# Nanobody changes at a strand-rich surface of TsaE

A glutamate within reach of three positively charged binder side chains distinguished this site on TsaE, a tRNA threonylcarbamoyladenosine biosynthesis protein from Pseudomonadota. The binder was a 115-residue nanobody. All structures and effects on binding came from computation, not experiment.

Target sequence: MEGEYLVRDASETQALGQSFAAVVTAPAMIHLQGDLGAGKTTFIQGMVRGFGTDVAVLSPTYTLVEEYTTKKGRVHHLDLYRISGPEEVESLGLRDRCGPEDIVLIEWPDRGGQAVPIPTWKVSLEYLDTGRSVSIAKTRE

Starting nanobody: QLQLVESGGGLVQAGGSMRLSCAASRNIDKYSVGWHRQAPGKQRELVAKIGRDTLIYADSVKGRFTISRDNTKNTVYLQMNSLKVEDTAVYYCAARNRRDFTRYWGQGTQVTVSS

Backbone model:
Amino acid sequence: MEGEYLVRDASETQALGQSFAAVVTAPAMIHLQGDLGAGKTTFIQGMVRGFGTDVAVLSPTYTLVEEYTTKKGRVHHLDLYRISGPEEVESLGLRDRCGPEDIVLIEWPDRGGQAVPIPTWKVSLEYLDTGRSVSIAKTRE
Amino acid sequence: QLQLVESGGGLVQAGGSMRLSCAASRNIDKYSVGWHRQAPGKQRELVAKIGRDTLIYADSVKGRFTISRDNTKNTVYLQMNSLKVEDTAVYYCAARNRRDFTRYWGQGTQVTVSS
């Protein structure tokens, strides 16, 4: 699944996220990078659907965390865009979300500094004139 | 720790050609290297990218622009043909480590296409 992909719209972005979810197994720590509006949340919506849930997937930009029970485990979607600093990551209980059945998806991981664990996967989205370029890399086993 | 220096920008008439160069301070085999552009008031966007096994072009430049790599010179080129006024922007070279996604940017070079 590692590589670089072209997605032309939200539907293709979600489909790629769903395909990526098929190769992800708990435990996993996944960092998503990209500018505001680059499609991180859309990609994650596809992933959560692919992990096996029919619940509507919401953006945690304001709530900071959304949780889903899925066929592949408990999925934690964090969005660190609005945090005040790394100390706020501790209040989100991130350490307790990194168990053997947990999959953690983090938007804006750099906002959390050293409080954010080293990822098992990285995903990066970049603007094109039409659509996005998506990069997927495995950073550790 | 990786330095990127762009060259080759300037003023050109519509329909003309220009070649941008991005010289890296060391070997770039572990990097995906690309050209981005930013016109005034617009978001920076990927124009072309050369990775290990992939070439990506924005739809607006397909058939007109060609990205290439010379590994002996640690240099990536953007050959721009059939230039349009809409291609006017600052062009940035970027290299990203394919494993850890560490990214380095050049300073940018202005391309101005006059009608």
């Amino acid at each position: 699944m590692e590589g670089e992909y072209l997605v032309r719209d939200a539907s293709e972005t979600q489909a790629l996220g769903q395909s990526f979810a098929a190769v992800v197994t708990a435990p996993a720590m996944i960092h998503l990078q990209g500018d505001l509006g680059a499609g991180k949340t859309t990609f994650i919506q596809g992933m959560v659907r692919g992990f096996g849930t029919d619940v509507a997937v919401l953006s945690p930009t304001y709530t900071l965390v959304e949780e889903y029970t899925t066929k592949k485990g408990r999925v934690h979607h964090l969005d660190l865009y609005r945090i005040s600093g790394p100390e706020e990551v501790e209040s989100l209980g991130l350490r307790d979300r990194c168990g053997p059945e947990d999959i953690v998806l983090i938007e804006w991981p750099d906002r959390g500094g050293q409080a954010v664990p080293i990822p098992t996967w990285k995903v990066s989205l970049e603007y094109l004139d039409t659509g996005r370029s998506v990069s997927i890399a495995k950073t550790r086993e | 720790q990786l330095q990127l220096v762009e060259s080759g920008g300037g003023l050109v008439q519509a329909g003309g050609s220009m070649r941008l160069s991005c010289a890296a301070s060391r070997n770039i085999d572990k990097y995906s290297v690309g050209w981005h552009r930013q016109a005034p008031g617009k978001q920076r966007e990927l124009v072309a990218k050369i990775g290990r096994d992939t070439l990506i072009y924005a739809d607006s430049v397909k058939g007109r622009f060609t990205i290439s790599r010379d590994n002996t010179k640690n240099t990536v080129y953007l050959q721009m043909n059939s230039l349009k006024v809409e291609d006017t922007a600052v062009y940035y070279c970027a290299a990203r480590n394919r494993r850890d996604f560490t990214r380095y940017w050049g300073q940018g070079t202005q391309v101005t296409v006059s009608s």

Residues were numbered sequentially along each chain, without an antibody scheme. The glutamate, target Glu126, formed salt bridges with binder Lys49, Arg96 and Arg103. Binder Phe101 lay against the target's strands, while framework Leu46 made a backbone-to-backbone hydrogen bond with target Tyr127. Every change was made in the binder, and each mutant was built from and compared with the incumbent, the best design so far.

## 1. Thr54→Ser, Arg96→Asn and Arg98→Lys

In CDR3, Arg96 had paired with target Glu126 and hydrogen-bonded to target Ser124 and Ser135. Arg98 had only grazed target Ala137, as had CDR2 Thr54 target Glu4. The mutant was a far poorer predicted binder and was discarded. It could not be placed reliably on the target. Losing the Arg96 contacts may have contributed, but that change was not tested alone.

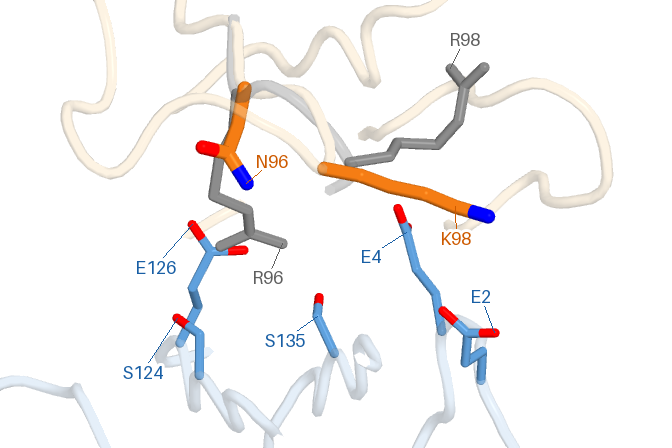
Arg96→Asn and Arg98→Lys laid onto the earlier pose, with old side chains gray, new ones orange, and target Glu2, Glu4, Ser124, Glu126 and Ser135 blue. Throughout, dashed lines are the polar contacts of just the one model drawn; only those that persist from model to model count as bonds in the text.

## 2. Arg99→Tyr

Arg99 in CDR3 had made only glancing contact with target Ala137, Lys138 and Thr139. Tyrosine was predicted to weaken binding greatly, so the incumbent stayed. No dependable pose emerged, and the sparse original contacts did not explain so large a loss.

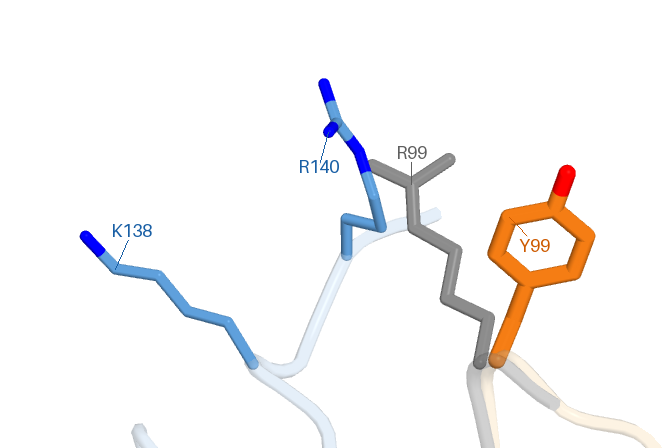
Arg99→Tyr beside target Lys138 and Arg140.

## 3. Ile56→Leu, Arg99→Asp and Phe101→Asp

Ile56 in CDR2 had rested on target Leu128, and Arg99 had been peripheral. Phe101 in CDR3 had covered target Lys122, Val123, Ser124, Ser135, Ile136 and Ala137. The predicted effect was strongly negative, and nothing was kept. The binding mode was uncertain. CDR3 had lost an aromatic ring and become much more acidic, but these effects could not be separated here.

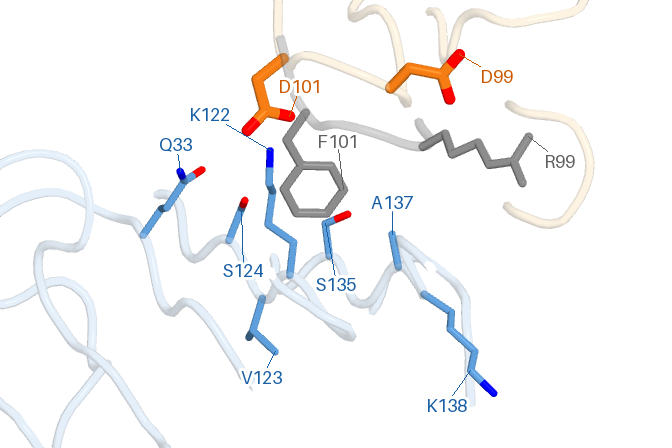
Phe101→Asp and Arg99→Asp near target Lys122, Val123, Ser124, Ala137 and Lys138.

## 4. Ser32→Leu, Arg99→Asp and Arg103→Tyr

Ser32 in CDR1 had hydrogen-bonded to target Glu4. In CDR3, Arg103 had paired with target Glu126, while Arg99 had skirted the site. The changes were predicted to destabilize the complex and were dropped. With no trustworthy pose, one could only infer that removing a hydroxyl and two positive charges suited the acidic patch poorly.

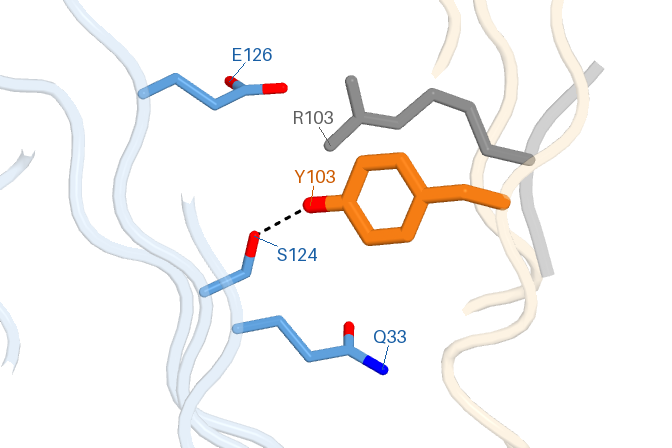
Arg103→Tyr with target Gln33, Ser124 and Glu126.

## 5. Lys49→Arg, Thr54→Ala and Ile56→His

All three changes lay in CDR2. Lys49 had bridged target Glu4 and Glu126 and hydrogen-bonded to target Ser133, while Thr54 had brushed target Glu4 and Ile56 had leaned on target Leu128. This combination was a much poorer predicted binder, leaving the incumbent in place. Its placement was unresolved. Preserving the charge at position 49 was evidently not enough in this combination.

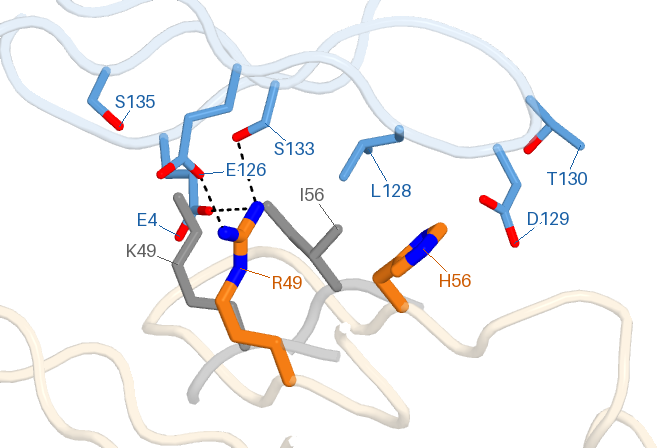
Lys49→Arg and Ile56→His near target Glu4, Glu126, Leu128 and Ser133.

## 6. Ile56→Leu, Phe101→Asp and Arg103→His

Ile56 had contacted target Leu128, Phe101 the patch around target Val123, and Arg103 target Glu126. Predicted binding was essentially unchanged, and the incumbent was retained.

Leu56 and His103 made only faint contacts. Asp101 lay elsewhere, hydrogen-bonding to target His31 and making a backbone hydrogen bond with target Gln33, though close to the like charge of target Asp110. Binder Asn97 gained a backbone hydrogen bond with target Lys122, and binder Arg98 a salt bridge with target Glu2, while three hydrogen bonds elsewhere disappeared. Gains seemingly offset losses. Mutant 3 shared the first two changes, so its decline could not be assigned simply to losing the ring.

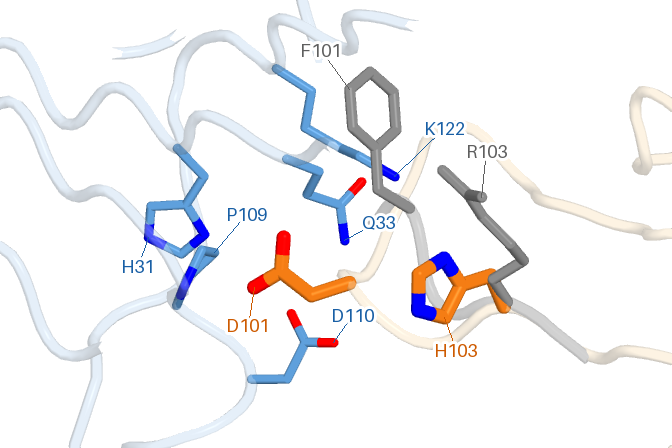
Phe101→Asp and Arg103→His, with the old binder laid onto the new pose, near target His31, Gln33, Pro109, Asp110 and Lys122.

## 7. Arg99→Lys, Phe101→Tyr and Arg103→Lys

Within CDR3, Arg99 had been marginal, Phe101 had covered the patch around target Val123, and Arg103 had paired with target Glu126. These conservative changes were predicted to weaken binding sharply and were not kept. No reliable structure resulted. The tyrosine hydroxyl may have been hard to accommodate, or the loss of Arg99 may have mattered, as in mutant 2.

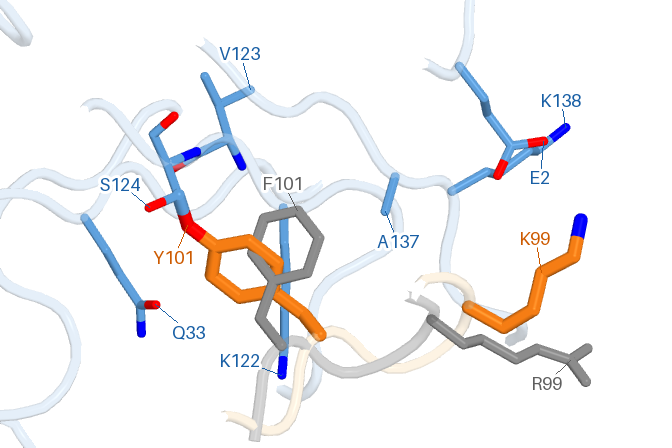
Phe101→Tyr and Arg99→Lys near target Gln33, Lys122, Val123, Ala137 and Lys138.

## 8. Asp29→Ser, Arg96→Leu and Arg103→Lys

Asp29 in CDR1 had lacked a steady partner, whereas both CDR3 arginines had engaged target Glu126. The predicted effect was negative, so the incumbent stood. The pose was uncertain. Leucine could not reproduce the hydrogen bonds from Arg96 to target Ser124 and Ser135, a plausible cost on this polar surface.

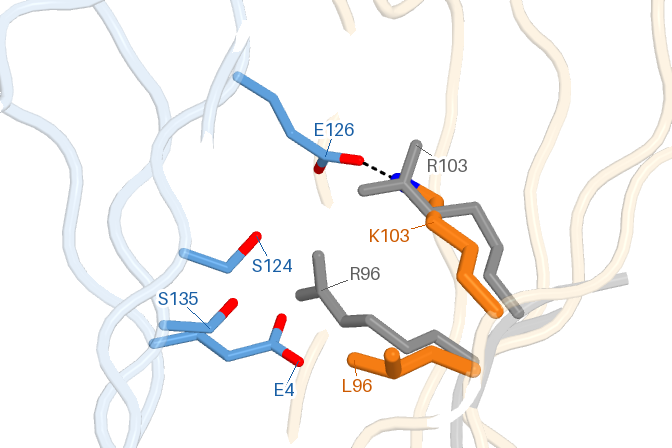
Arg96→Leu and Arg103→Lys with target Glu4, Ser124, Glu126 and Ser135.

## 9. Lys49→Ser

From CDR2, Lys49 had reached target Glu4, Glu126 and Ser133. Serine was predicted to destabilize the complex severely and was rejected. Although no convincing pose was found, a short, neutral side chain could not have kept either salt bridge, which probably accounted for the loss.

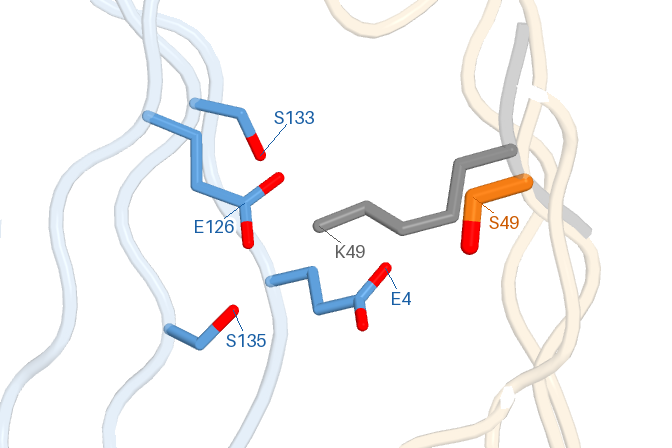
Lys49→Ser with target Glu4, Glu126, Ser133 and Ser135.

## 10. Thr54→Val, Arg96→Gln and Arg103→Lys

Thr54 had scarcely reached target Glu4. Both arginines had paired with target Glu126, and Arg96 had also bonded to target Ser124 and Ser135. The mutant was a better predicted binder and became the incumbent, carrying all three changes forward.

Val54 packed against target Glu4, Gln96 kept the hydrogen bond to target Ser124, and Lys103 kept the salt bridge. Binder Phe101 added contact with target Gln33. Glutamine may have eased the crowding of positive charges while reaching farther than asparagine and, unlike leucine, still hydrogen-bonding. No single change could be credited.

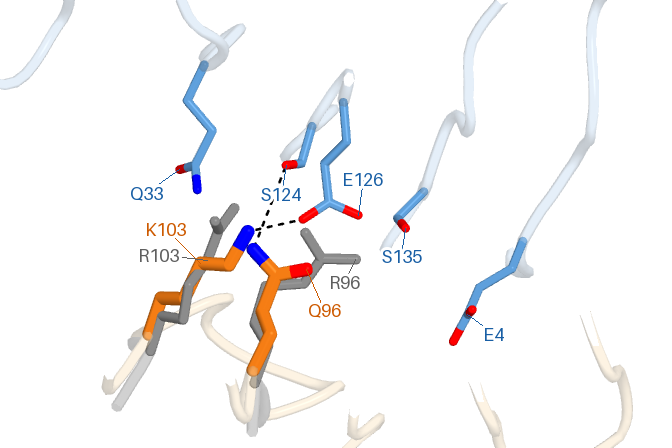
Arg96→Gln and Arg103→Lys with target Glu4, Gln33, Ser124, Glu126 and Ser135.

## 11. Phe101→Leu

In the new incumbent, Phe101 had touched target Gln33, Lys122 to Ser124, and Ser135 to Ala137. Leucine was predicted to strengthen binding and was carried forward. It still packed against target Lys122, Val123, Ser135 and Ala137 and gained a backbone hydrogen bond with target Gln33, although binder Glu45 lost contact with target Asp129. The smaller hydrophobic side chain may have let the loop settle into a better hydrogen-bonding position.

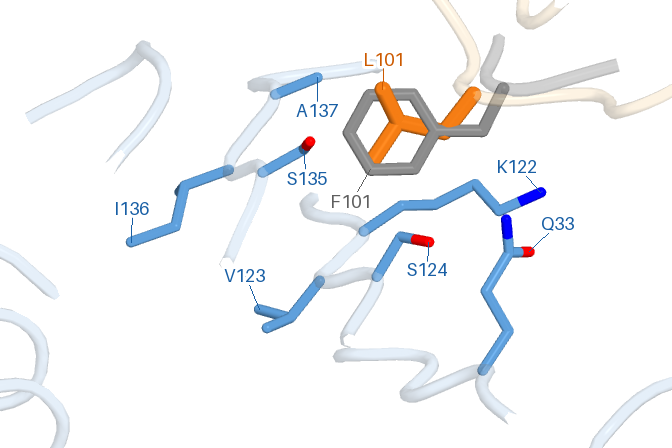
Phe101→Leu with target Gln33, Lys122 to Ser124, and Ser135 to Ala137.

## 12. Leu101→Ile

Leu101 had combined packing around target Val123 with the backbone bond to target Gln33. For its isomer the predicted effect was strongly negative, and leucine stayed. Ile101 kept that bond but left the patch for target Pro119. New hydrogen bonds from binder Gln96 and Asn97 to target Gln33 and Lys122, respectively, did not compensate. Branching next to the backbone probably fitted the patch poorly.

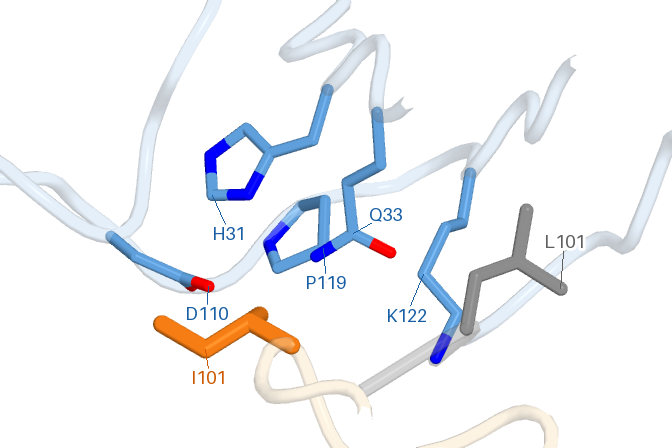
Leu101→Ile, with the old binder laid onto the new pose, near target His31, Gln33, Asp110, Pro119 and Lys122.

## 13. Ala58→Tyr

Ala58 in CDR2 had lightly touched target Leu128 and Asp129. The tyrosine mutant was a far poorer predicted binder and was set aside. Its pose remained undetermined. A bulky ring might have crowded the target loop held by binder Asp59 and Ser60.

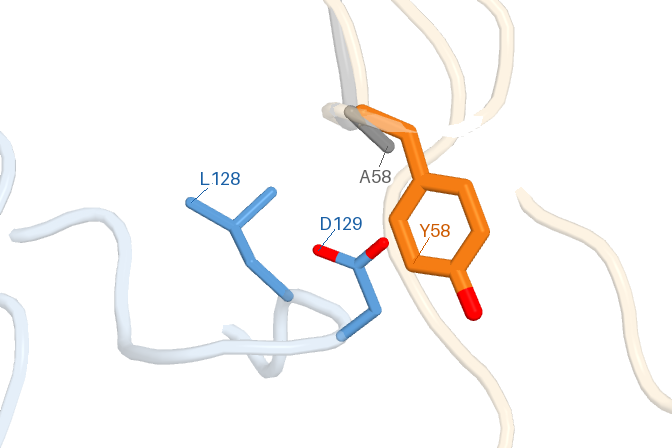
Ala58→Tyr beside target Leu128 and Asp129.

## 14. Leu101→Asp

Leu101 had sat against target Lys122, Val123, Ser135 and Ala137. Aspartate was predicted to weaken binding, and the incumbent remained. As in mutant 6, Asp101 bonded to target His31 and Gln33 and touched target Pro109, while binder Asn97 gained a backbone bond with target Lys122. Binder Ile56 lost contact with target Leu6. The polar contacts apparently repaid only part of the lost hydrophobic packing.

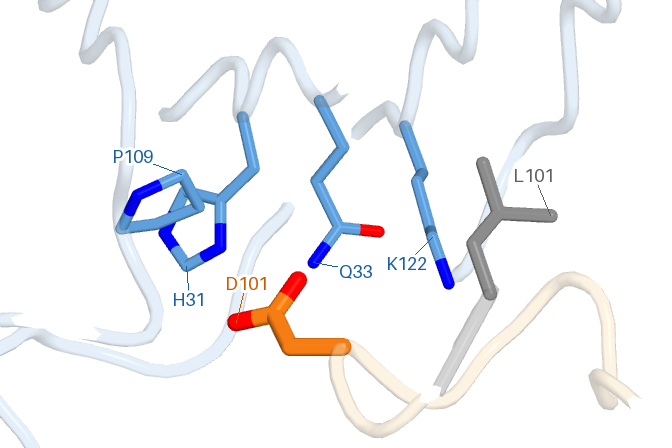
Leu101→Asp, with the old binder laid onto the new pose, near target His31, Gln33, Pro109 and Lys122.

## 15. Lys49→Arg, Val54→Lys and Ala58→Leu

In CDR2, Lys49 had bridged target Glu4 and Glu126, Val54 had rested on target Glu4, and Ala58 had grazed target Leu128 and Asp129. Together the changes were predicted to destabilize the complex greatly, and none was kept.

Arg49 retained both salt bridges and bonded to target Ser133, Lys54 bonded to the backbone of target Glu4, and Leu58 packed against target Leu128 and Asp129. Further contacts appeared elsewhere, but binder Asp59 and Ser60 lost hydrogen bonds to target Thr130 and Asp129, respectively. Bulk at position 58 may have disturbed that loop, though the contacts did not explain the size of the decline.

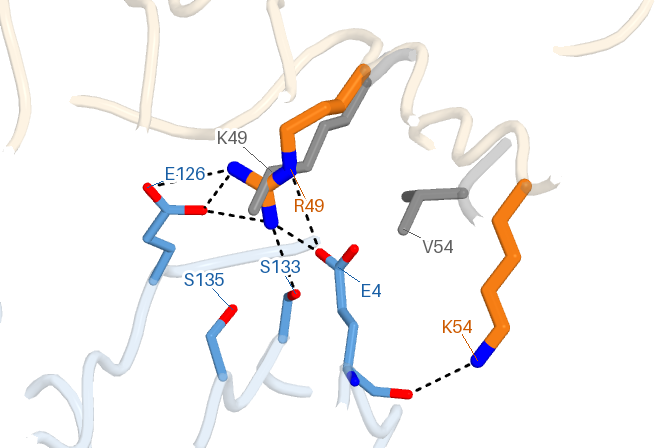
Lys49→Arg and Val54→Lys with target Glu4, Glu126, Ser133 and Ser135.

## 16. Lys49→Tyr, Arg99→Thr and Leu101→Val

Lys49 had paired with target Glu4 and Glu126, Arg99 had lain at the rim, and Leu101 had occupied the patch around target Val123. A much poorer predicted binder resulted, and the incumbent was kept. No pose was credible. Lost salt bridges, removal of Arg99 and the isoleucine-like branching of valine could each have contributed.

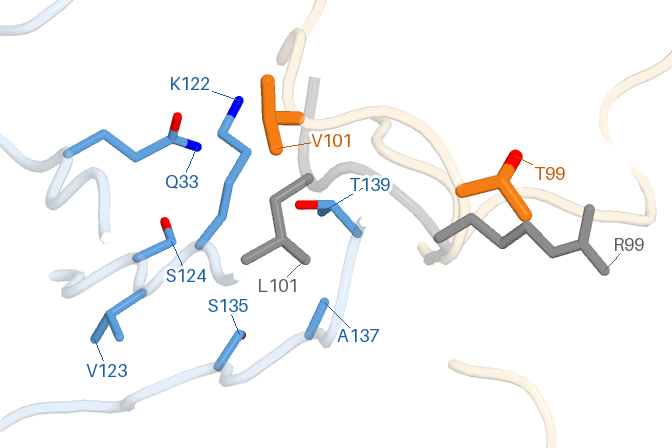
Leu101→Val and Arg99→Thr laid onto the earlier pose, near target Gln33, Lys122, Val123, Ala137 and Thr139.

## The final design and what the predictions favored

Mutant 11 was the best overall. It carried Thr54→Val, Arg96→Gln, Phe101→Leu and Arg103→Lys and was a far better predicted binder than the start, with a confidently modelled interface.

Final nanobody: QLQLVESGGGLVQAGGSMRLSCAASRNIDKYSVGWHRQAPGKQRELVAKIGRDVLIYADSVKGRFTISRDNTKNTVYLQMNSLKVEDTAVYYCAAQNRRDLTKYWGQGTQVTVSS

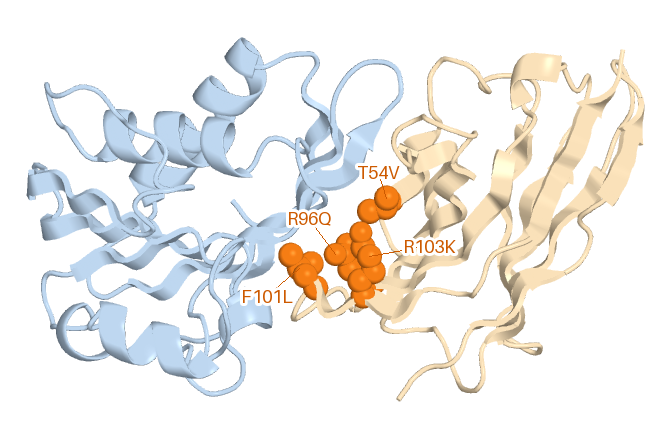
The final complex, with the target pale blue, the binder pale orange and side chains that differ from the start as orange spheres.

The predictions favored lysine at binder position 49, spanning target Glu4 and Glu126, and leucine at 101, covering the patch around target Val123 while making a backbone bond with target Gln33. They also favored, as a set, a small hydrophobic valine at 54, a neutral, hydrogen-bonding glutamine at 96 and a positive lysine at 103. Framework Leu46, Asp59 and Ser60 held target Tyr127 to Thr130 but were never varied.

The predictions argued against β-branched or acidic replacements for Leu101 and against bulk at position 58. Every mutant that replaced Lys49 or Arg99 was also a poorer predicted binder, which favored keeping both, even though Arg99 hardly met the target.